# Reading an antibody interface on a GRAM domain-containing protein

The starting design is an antibody Fv whose heavy-chain loops lie across the strands of a GRAM domain-containing protein from Glycine subgenus Soja, with the light chain alongside.

Target: MGEGERLLKVSQCYLSTTSGPLAGLLFISTDRVAFCSERSMKVFTQKDPKFVKVLKVIFNHVQVVIPLKKINCVNQSENVQKPTQKYIEMVTVDNFDFWFMGVLKYQKTFKYLEQAVSQS

Starting design: VH: QVQLLESGAELARPGASVKLSCKASGYTFTFFAMQWVRQRPGQGLEWIGAIDPRDGETRYSQKFKGKATLTADTSSSTASMQLSSLASEDSAVYYCARDLMFIDYWGQGTSVTVSS VL: DIQMTQSPSSLSASLGGKVTITCKANQDIGRYLAWYQHKPGKGPRLLIYYASTLASGISSRFSGSGSGRDYSFSISNLEPEDAATYYCLQHGSPPFTFGGGTKLEIK

Structure prediction before any mutation:
Amino acid sequence: MGEGERLLKVSQCYLSTTSGPLAGLLFISTDRVAFCSERSMKVFTQKDPKFVKVLKVIFNHVQVVIPLKKINCVNQSENVQKPTQKYIEMVTVDNFDFWFMGVLKYQKTFKYLEQAVSQS
Amino acid sequence: QVQLLESGAELARPGASVKLSCKASGYTFTFFAMQWVRQRPGQGLEWIGAIDPRDGETRYSQKFKGKATLTADTSSSTASMQLSSLASEDSAVYYCARDLMFIDYWGQGTSVTVSS
Amino acid sequence: DIQMTQSPSSLSASLGGKVTITCKANQDIGRYLAWYQHKPGKGPRLLIYYASTLASGISSRFSGSGSGRDYSFSISNLEPEDAATYYCLQHGSPPFTFGGGTKLEIK
């Protein structure tokens, strides 16, 4: 967990997996992007969490954690036949692809993600 | 463990207002939207609306605009719904429910009875 | 508004058997369909989301399928605790709309 790390955006979405879409939360911070699936969220406790404590719990129990410096680009995508189905593609510097779908507040979330990546 | 604890049963007269509450625990309240759903006697489930507790943004079914007002208090992790101008057709069980792309956890329901 | 037509409205089945319930939308809902179990005095319980994804902690005896406008939900190897009312929900576009429900009795 980086010193002075701030949480910029939390959005609900699906992460595409080989077993199908997995619902969860997408976290965008000043240092990294993370996805925590609905299956992993039982580790979020009843405590009134401070920002730092929430990030520590998140990052210990997520499906995906990618430092911003390791993200090459992020792209918007739409299903041409079903334009209401919008995706965010995140490509790492070593060419791994992550696909997020059903992203709530899609344009705002993409803007935060794009800005976070460009400023790293 | 995620828990949504709804307030107790309400008995009201026509024209009155009631405020139902839903206290969340076991998760970070501001990361999830809160949905409200009702079930009238002998009927199925009806969506009322939703609130994002982080910024207070709301969305309502057209049927419930002007009837329901949703609020959220992040300091107490409590979502509330005020029902105004009650009529007999508003007698129902009202549920709060956590939203993660869909409704995943529900409260136990609050019964509201409107009688003359 | 998207209308969900759920059938049958009720059914009765034997322990160990299998049942299938359907929901049909009046327009394409892009697989944004969930299934819930509802027992009296309790809040509904999520079983399946995105048409076929089993929710966390839910038995694999429950399954869902479908796309476009036509969706199915099945329970295999029926147990006494499966007696309940089941609802589909389209969760792609507000207002979110439920099917009319299917009351399942176990004989």

Heavy- and light-chain residues carry the prefixes H: and L:, and unprefixed residues are the target's. Numbering runs sequentially along each chain, without an antibody scheme. All structures and binding outcomes here are computed predictions, not measurements.

CDR-H1 covers a hydrophobic patch around Leu25, CDR-H2 offers acidic side chains to Lys105, and CDR-H3 stretches from Gln12 to Ala23. Light-chain tyrosines meet Tyr14 and Pro21. Each step is compared with the baseline, the best design so far.

## Step 1: L:Tyr49→Arg, L:Thr53→Ile, L:Leu54→Gly

Problem: Framework residue L:Tyr49 rests against Tyr14 and hydrogen-bonds to Glu38 and the Ala23 backbone. In CDR-L2, L:Thr53 grazes Pro21 and Arg39, and the L:Leu54 backbone bonds to Arg39. Is predicted binding gained or reduced?

Solution: Greatly reduced. No reliable pose emerges. Losing the well-connected tyrosine is a plausible cause, though glycine could also loosen the loop.

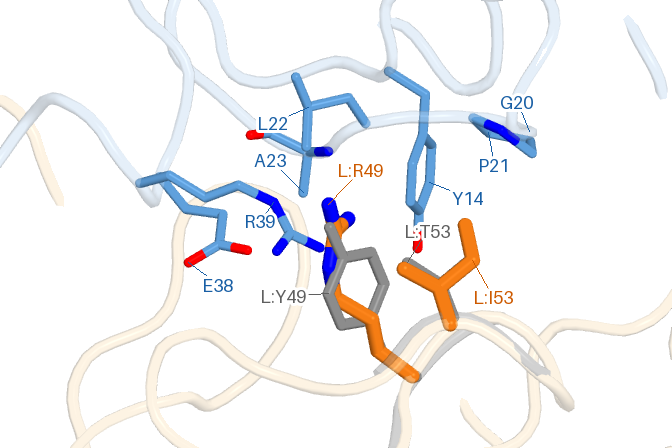
L:Tyr49→Arg and L:Thr53→Ile are overlaid on the baseline pose near Tyr14, Ala23 and Glu38, with old side chains gray, new ones orange and target residues blue. Each close-up shows one of several predicted models, with close polar atoms joined by dashes; the text counts only contacts that most of the models share.

## Step 2: H:Phe31→Trp, H:Arg54→Glu, L:Ser56→Leu

Problem: H:Phe31 covers Leu7, Val10, Leu25, Phe27, Val54 and Ile58. H:Arg54, in CDR-H2, has no steady partner, and L:Ser56 touches Arg39. Is this a predicted gain, a loss, or neutral?

Solution: A gain, and the new baseline. H:Trp31 keeps Val10, Leu25 and Phe27 and adds a backbone hydrogen bond to Gln12. H:Glu54 forms a salt bridge with Lys9, while L:Leu56 only brushes the target. Trading positive for negative charge near lysines probably helps, but no mutation is tested alone.

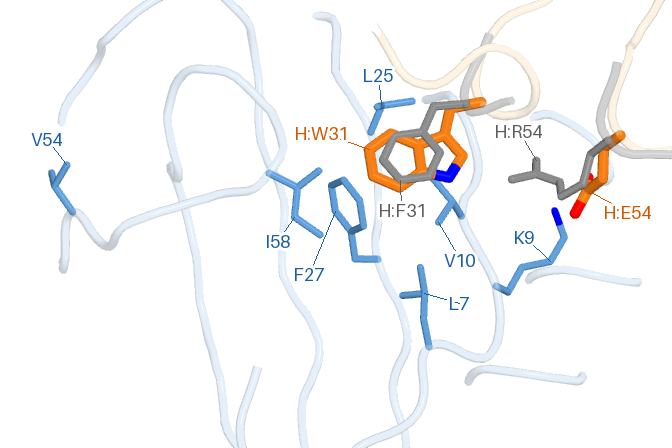
H:Phe31→Trp and H:Arg54→Glu appear with Lys9, Val10, Leu25 and Phe27.

## Step 3: H:Trp31→Phe, H:Asp55→Leu

Problem: H:Trp31 occupies the Leu25 patch, and H:Asp55 pairs with Lys105. Does this variant improve predicted binding?

Solution: No, it regresses. H:Phe31 still covers the patch, without the Gln12 bond. H:Leu55 cannot pair with Lys105, and the H:Glu54 bridge to Lys9 also disappears. Weaker charge pairing is a likely cause.

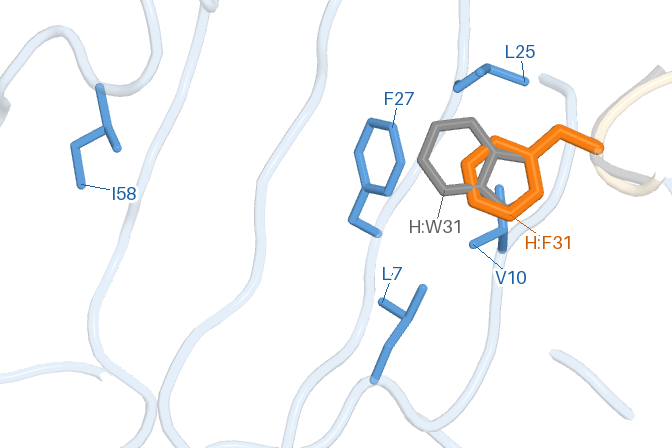
H:Trp31→Phe is shown against Val10, Leu25 and Phe27.

## Step 4: H:Tyr105→Phe, L:Tyr32→Trp, L:Tyr50→Asp

Problem: H:Tyr105, in CDR-H3, skims Glu38. L:Tyr32 of CDR-L1 leans on Tyr14, and L:Tyr50 of CDR-L2 on Pro21. What happens to predicted affinity?

Solution: It stays about the same, and the baseline stands. The pose shifts: L:Trp32 keeps Tyr14, L:Asp50 hydrogen-bonds to it, and L:Arg31 reaches Pro21. H:Phe105 has no steady contact, and H:Phe32 leaves Leu25. Gains and losses may cancel.

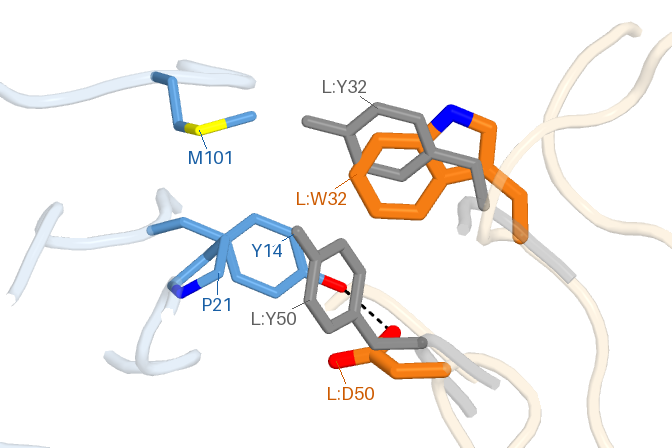
L:Tyr32→Trp and L:Tyr50→Asp appear beside Tyr14 and Pro21.

## Step 5: H:Asp52→Trp, H:Arg98→Ala, H:Asp99→Ser

Problem: H:Asp52 pairs with Lys105. In CDR-H3, H:Arg98 pairs with Glu38, and the H:Asp99 backbone bonds to Gln12. Is binding expected to rise or fall?

Solution: It falls steeply, with no dependable placement of the antibody. Removing salt-bridge partners while adding a bulky ring could explain this, though the shares are unknown.

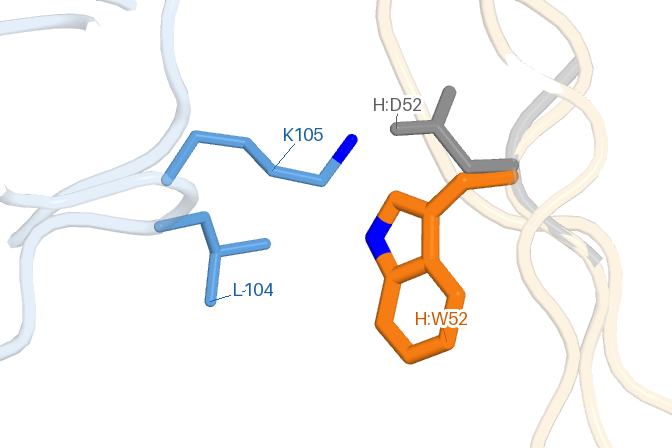
H:Asp52→Trp is laid onto the baseline pose by Leu104 and Lys105.

## Step 6: H:Met101→Tyr, H:Phe102→Leu, L:Tyr49→Leu

Problem: H:Met101 bonds to Gln12 through its backbone and nestles among Cys13, Tyr14, Ala23, Gly102 and Leu104. H:Phe102 touches Ala23, and L:Tyr49 touches Tyr14. Label the prediction as gain, loss or neutral.

Solution: Loss. H:Tyr101 retains only Tyr14 and Leu104, and neither leucine makes firm contact. New contacts elsewhere, including H:Asp55 with Lys108, do not make up for it. Flexible methionine and the original rings probably fit this surface more closely.

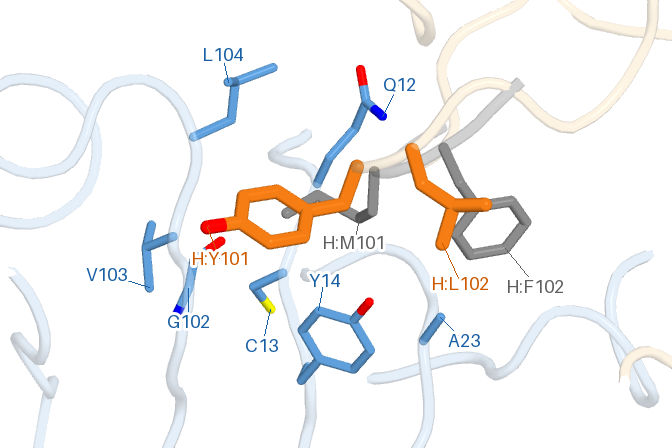
H:Met101→Tyr and H:Phe102→Leu are drawn with Gln12, Tyr14, Ala23 and Leu104.

## Step 7: H:Arg98→Pro, L:Tyr49→Phe, L:Leu54→Phe

Problem: H:Arg98 bridges to Glu38, L:Tyr49 lies against Tyr14, and the L:Leu54 backbone bonds to Arg39. Is this a predicted improvement?

Solution: No, a large regression, without a trustworthy pose. Proline removes a charge and may distort CDR-H3, while L:Phe49 lacks tyrosine's hydrogen-bonding hydroxyl. Any of the mutations could contribute.

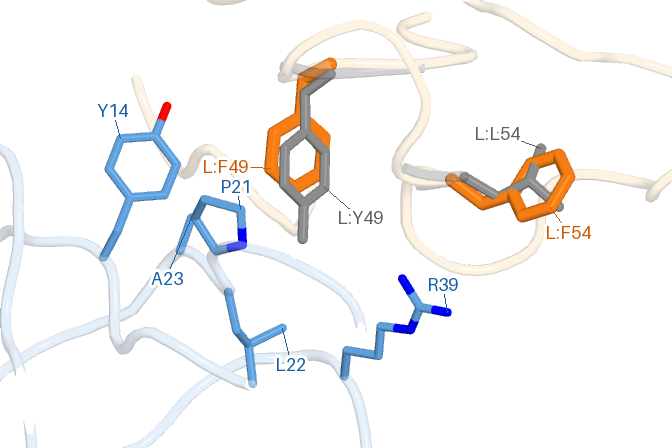
L:Tyr49→Phe and L:Leu54→Phe are superimposed on the baseline pose near Tyr14, Ala23 and Arg39.

## Step 8: H:Trp31→Phe, L:Thr53→Asn

Problem: H:Trp31 covers Val10, Leu25 and Phe27, while L:Thr53 just reaches Pro21 and Arg39. What do these mutations do to modelled affinity?

Solution: They leave it essentially unchanged, so neither is kept. H:Phe31 covers the patch plus Leu7, and L:Asn53 hydrogen-bonds to the Pro21 backbone. Either ring seems workable at H:31. That points to H:Asp55→Leu in step 3, unless asparagine masks a cost here.

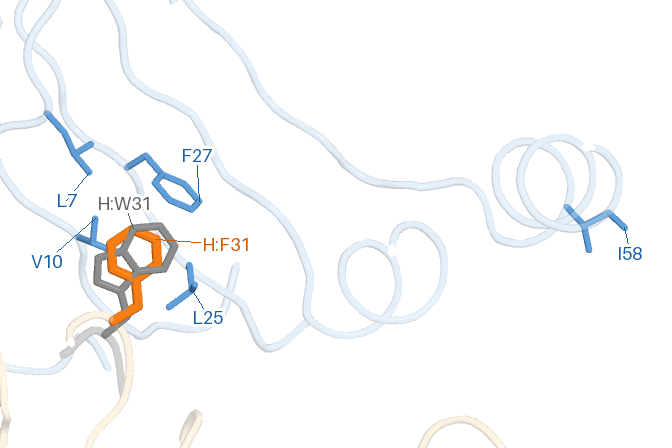
H:Trp31→Phe sits among Leu7, Val10, Leu25 and Phe27.

## Step 9: H:Leu100→Arg, H:Phe102→Leu

Problem: H:Leu100 lies against Gln12, Gly24 and Leu25, and H:Phe102 against Ala23. Is computed binding gained or reduced?

Solution: Sharply reduced, and the pose is uncertain. Arginine probably forces charge into a snug, largely nonpolar site, and the lost ring may add to the cost.

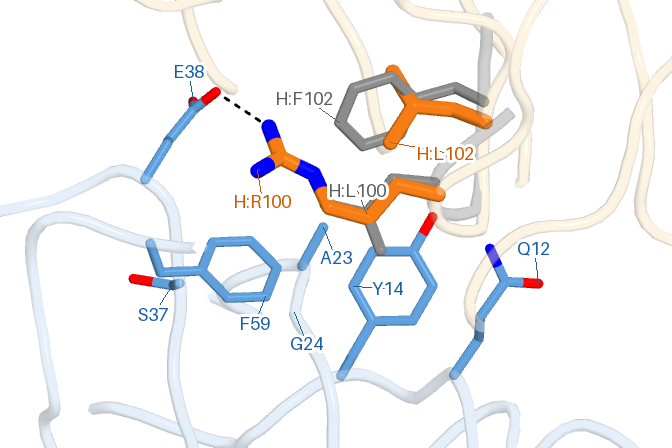
H:Leu100→Arg and H:Phe102→Leu are overlaid on the baseline pose near Gln12, Ala23 and Gly24.

## Step 10: H:Ala33→Thr, H:Tyr105→Ile

Problem: H:Ala33, in CDR-H1, lightly touches Gln12, as H:Tyr105 does Glu38. Is the expected result gain, loss or neutral?

Solution: Gain, and both mutations join the baseline. H:Thr33 hydrogen-bonds to Gln12, while H:Ile105 has no lasting contact. A small hydroxyl suits a glutamine amide, making threonine the likelier contributor, though it is not isolated.

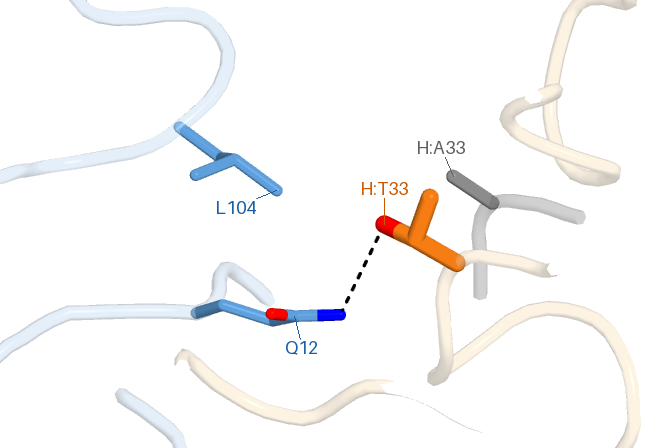
H:Ala33→Thr is shown with Gln12 and Leu104.

## Step 11: H:Tyr27→Arg, H:Thr28→Ser, H:Phe102→Tyr

Problem: H:Tyr27 and H:Thr28 of CDR-H1 graze Gln46, and H:Phe102 meets Ala23 and Glu38. Does predicted binding improve?

Solution: No, it worsens greatly. H:Arg27 skims Phe51, H:Ser28 has no steady partner, and H:Tyr102 adds a hydrogen bond to Glu38. However, L:Tyr49 loses Glu38, and despite a new H:Asp104 bridge to Lys42, like charges meet: H:Arg98 with Lys42, and H:Asp104 with Glu38. That repulsion may outweigh the new bonds.

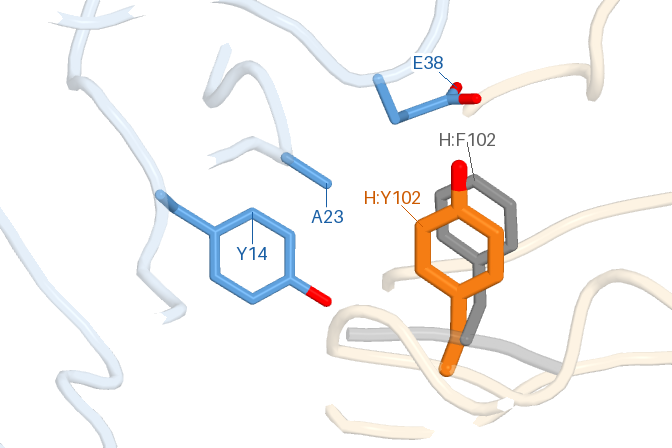
H:Phe102→Tyr appears with Tyr14, Ala23 and Glu38.

## Step 12: H:Tyr27→Arg, H:Glu57→Leu

Problem: H:Tyr27 brushes Gln46, and H:Glu57 of CDR-H2 pairs with Lys105. What becomes of predicted affinity?

Solution: It drops a long way. H:Arg27 again skims Phe51, and H:Leu57 gives up the salt bridge. That loss probably matters, but H:Arg27 also featured in step 11 and may disturb CDR-H1.

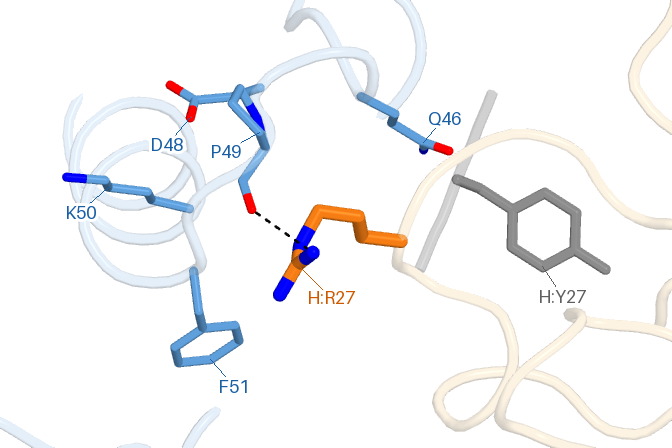
H:Tyr27→Arg is shown near Gln46 and Phe51, with the baseline laid onto the new pose.

## Step 13: H:Trp31→Ala, H:Asp55→Arg

Problem: H:Trp31 covers Val10, Leu25, Phe27 and Ile58, and H:Asp55 pairs with Lys105. Is modelled binding gained or reduced?

Solution: Heavily reduced, with no convincing pose. Alanine presumably leaves the hydrophobic patch bare, while arginine would repel the lysine.

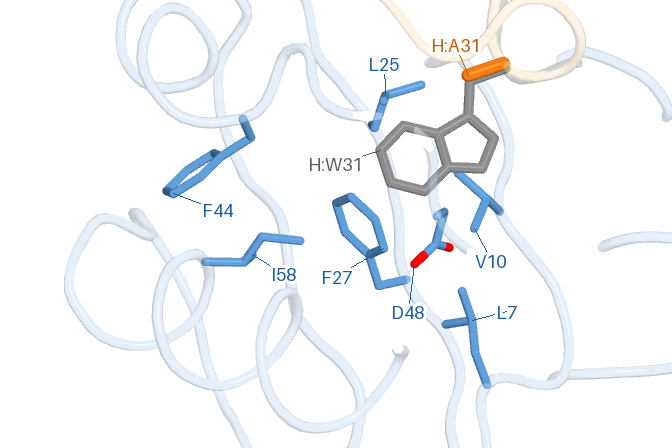
H:Trp31→Ala is placed on the baseline pose by Val10, Leu25, Phe27 and Ile58.

## Step 14: H:Trp31→His, H:Thr33→Ile

Problem: H:Trp31 spans the Leu25 patch, and H:Thr33 hydrogen-bonds to Gln12. Is the prediction gain, loss or neutral?

Solution: Loss. The smaller, more polar H:His31 keeps Val10 and Leu25 but misses Phe27 and Ile58. H:Ile33 trades the hydrogen bond for contact with Leu104. Both changes plausibly cost something.

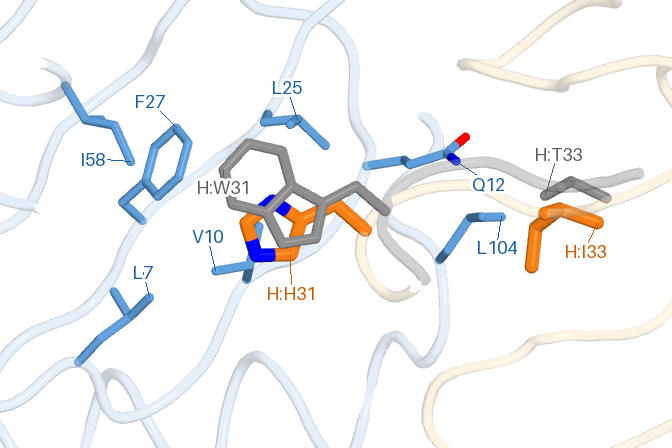
H:Trp31→His and H:Thr33→Ile appear with Gln12, Leu25, Phe27 and Leu104.

## Step 15: H:Asp52→Trp, H:Asp55→Trp

Problem: Both aspartates form salt bridges with Lys105. Are tryptophans a predicted improvement?

Solution: No, a severe regression, and the antibody finds no reliable position. Large neutral rings probably crowd the site while leaving the lysine short of acidic partners.

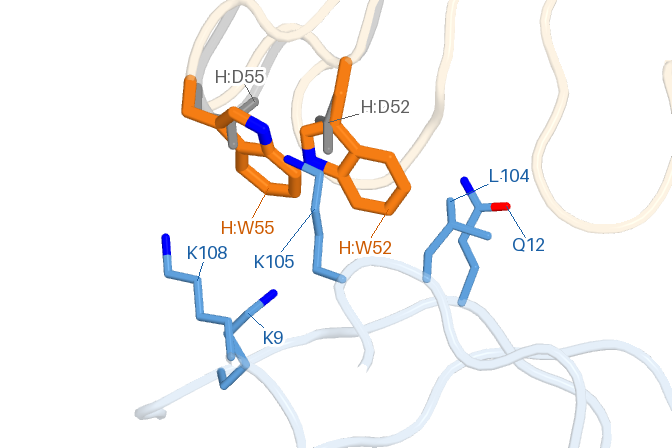
H:Asp52→Trp and H:Asp55→Trp are overlaid on the baseline pose near Lys9, Lys105 and Lys108.

## Step 16: H:Phe102→Trp, L:Tyr50→Gly

Problem: H:Phe102 rests against Ala23 and Glu38, and L:Tyr50 against Pro21. What does this pair do to expected affinity?

Solution: It lowers it greatly, leaving the pose unresolved. Tryptophan may be too large here, and glycine offers Pro21 no side chain. L:Tyr50 was replaceable within step 4, so losing its ring need not be the cause.

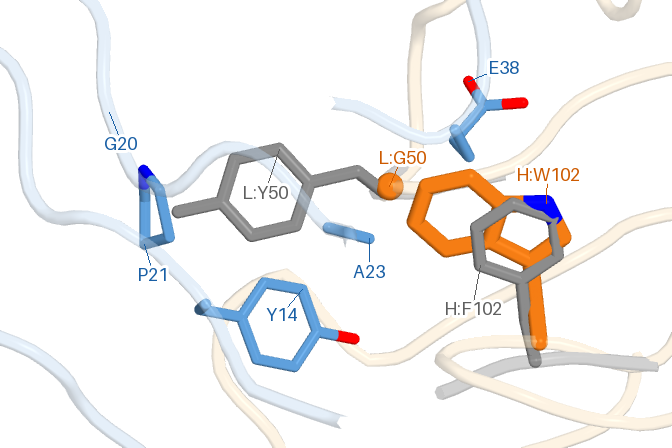
H:Phe102→Trp and L:Tyr50→Gly are laid onto the baseline pose around Pro21, Ala23 and Glu38.

## Step 17: H:Thr28→Glu, H:Asp99→Ser

Problem: H:Thr28 grazes Gln46, and the H:Asp99 backbone bonds to Gln12. Is predicted binding gained or reduced?

Solution: Gained, and both mutations are kept. Neither new residue contacts the target steadily, so direct contacts do not explain the result. H:Phe102 gains Tyr14, and L:Tyr32 gains the target's Met101 and Gly102, while H:Leu100 loses Glu38 and H:Met101 loses its Gln12 bond. The loops may settle differently. The result also suggests that H:Ser99 was not the main trouble in step 5.

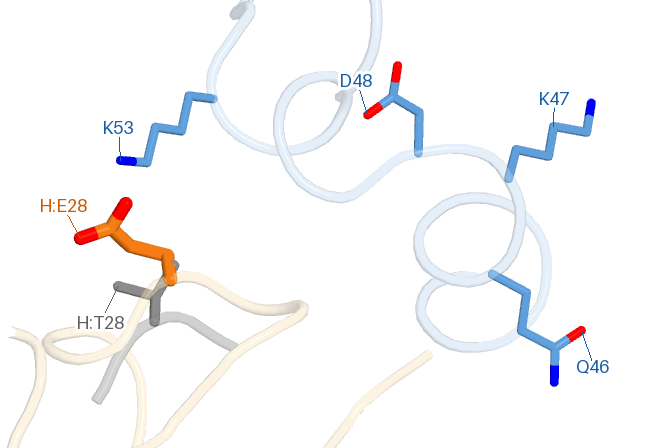
H:Thr28→Glu is shown near Gln46, Lys47, Asp48 and Lys53.

## The resulting design

The best design comes from step 17: VH: QVQLLESGAELARPGASVKLSCKASGYEFTWFTMQWVRQRPGQGLEWIGAIDPEDGETRYSQKFKGKATLTADTSSSTASMQLSSLASEDSAVYYCARSLMFIDIWGQGTSVTVSS VL: DIQMTQSPSSLSASLGGKVTITCKANQDIGRYLAWYQHKPGKGPRLLIYYASTLALGISSRFSGSGSGRDYSFSISNLEPEDAATYYCLQHGSPPFTFGGGTKLEIK

It carries H:Thr28→Glu, H:Phe31→Trp, H:Ala33→Thr, H:Arg54→Glu, H:Asp99→Ser, H:Tyr105→Ile and L:Ser56→Leu. Its predicted binding is far better than the starting design's, and its interface is modelled with confidence.

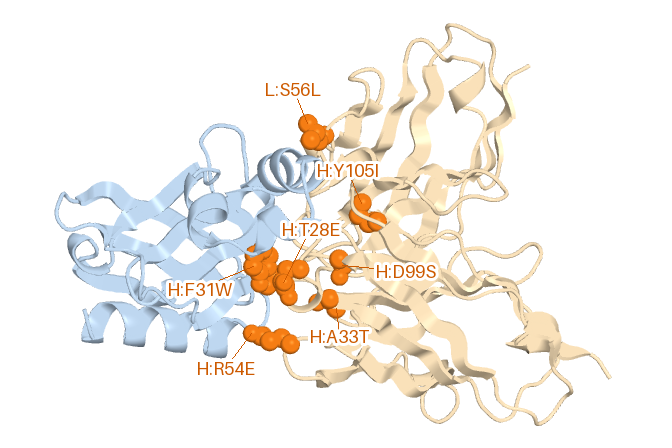
The final complex shows the target in pale blue, the binder in pale orange and the changed side chains as orange spheres.

## What this target wants

The predictions favor a large hydrophobic ring at H:31, tryptophan or phenylalanine, over Val10, Leu25 and Phe27. They favor an acidic CDR-H2, with H:Asp52, H:Asp55 and H:Glu57 around Lys105, and H:Glu54 facing Lys9.

At the center, they favor close nonpolar packing by H:Leu100, H:Met101 and H:Phe102, flanked by L:Tyr49, whose ring and hydroxyl serve Tyr14, Ala23 and Glu38. A small polar residue at H:33 appears useful near Gln12, although its hydrogen bond is not evident in the final model.

The predictions disfavor replacing the CDR-H2 acids with greasy or basic residues, shrinking H:31, placing arginine at H:27 or H:100, and replacing H:Arg98, H:Phe102 or L:Tyr49. Because every step combines mutations, these preferences remain inferences about individual positions.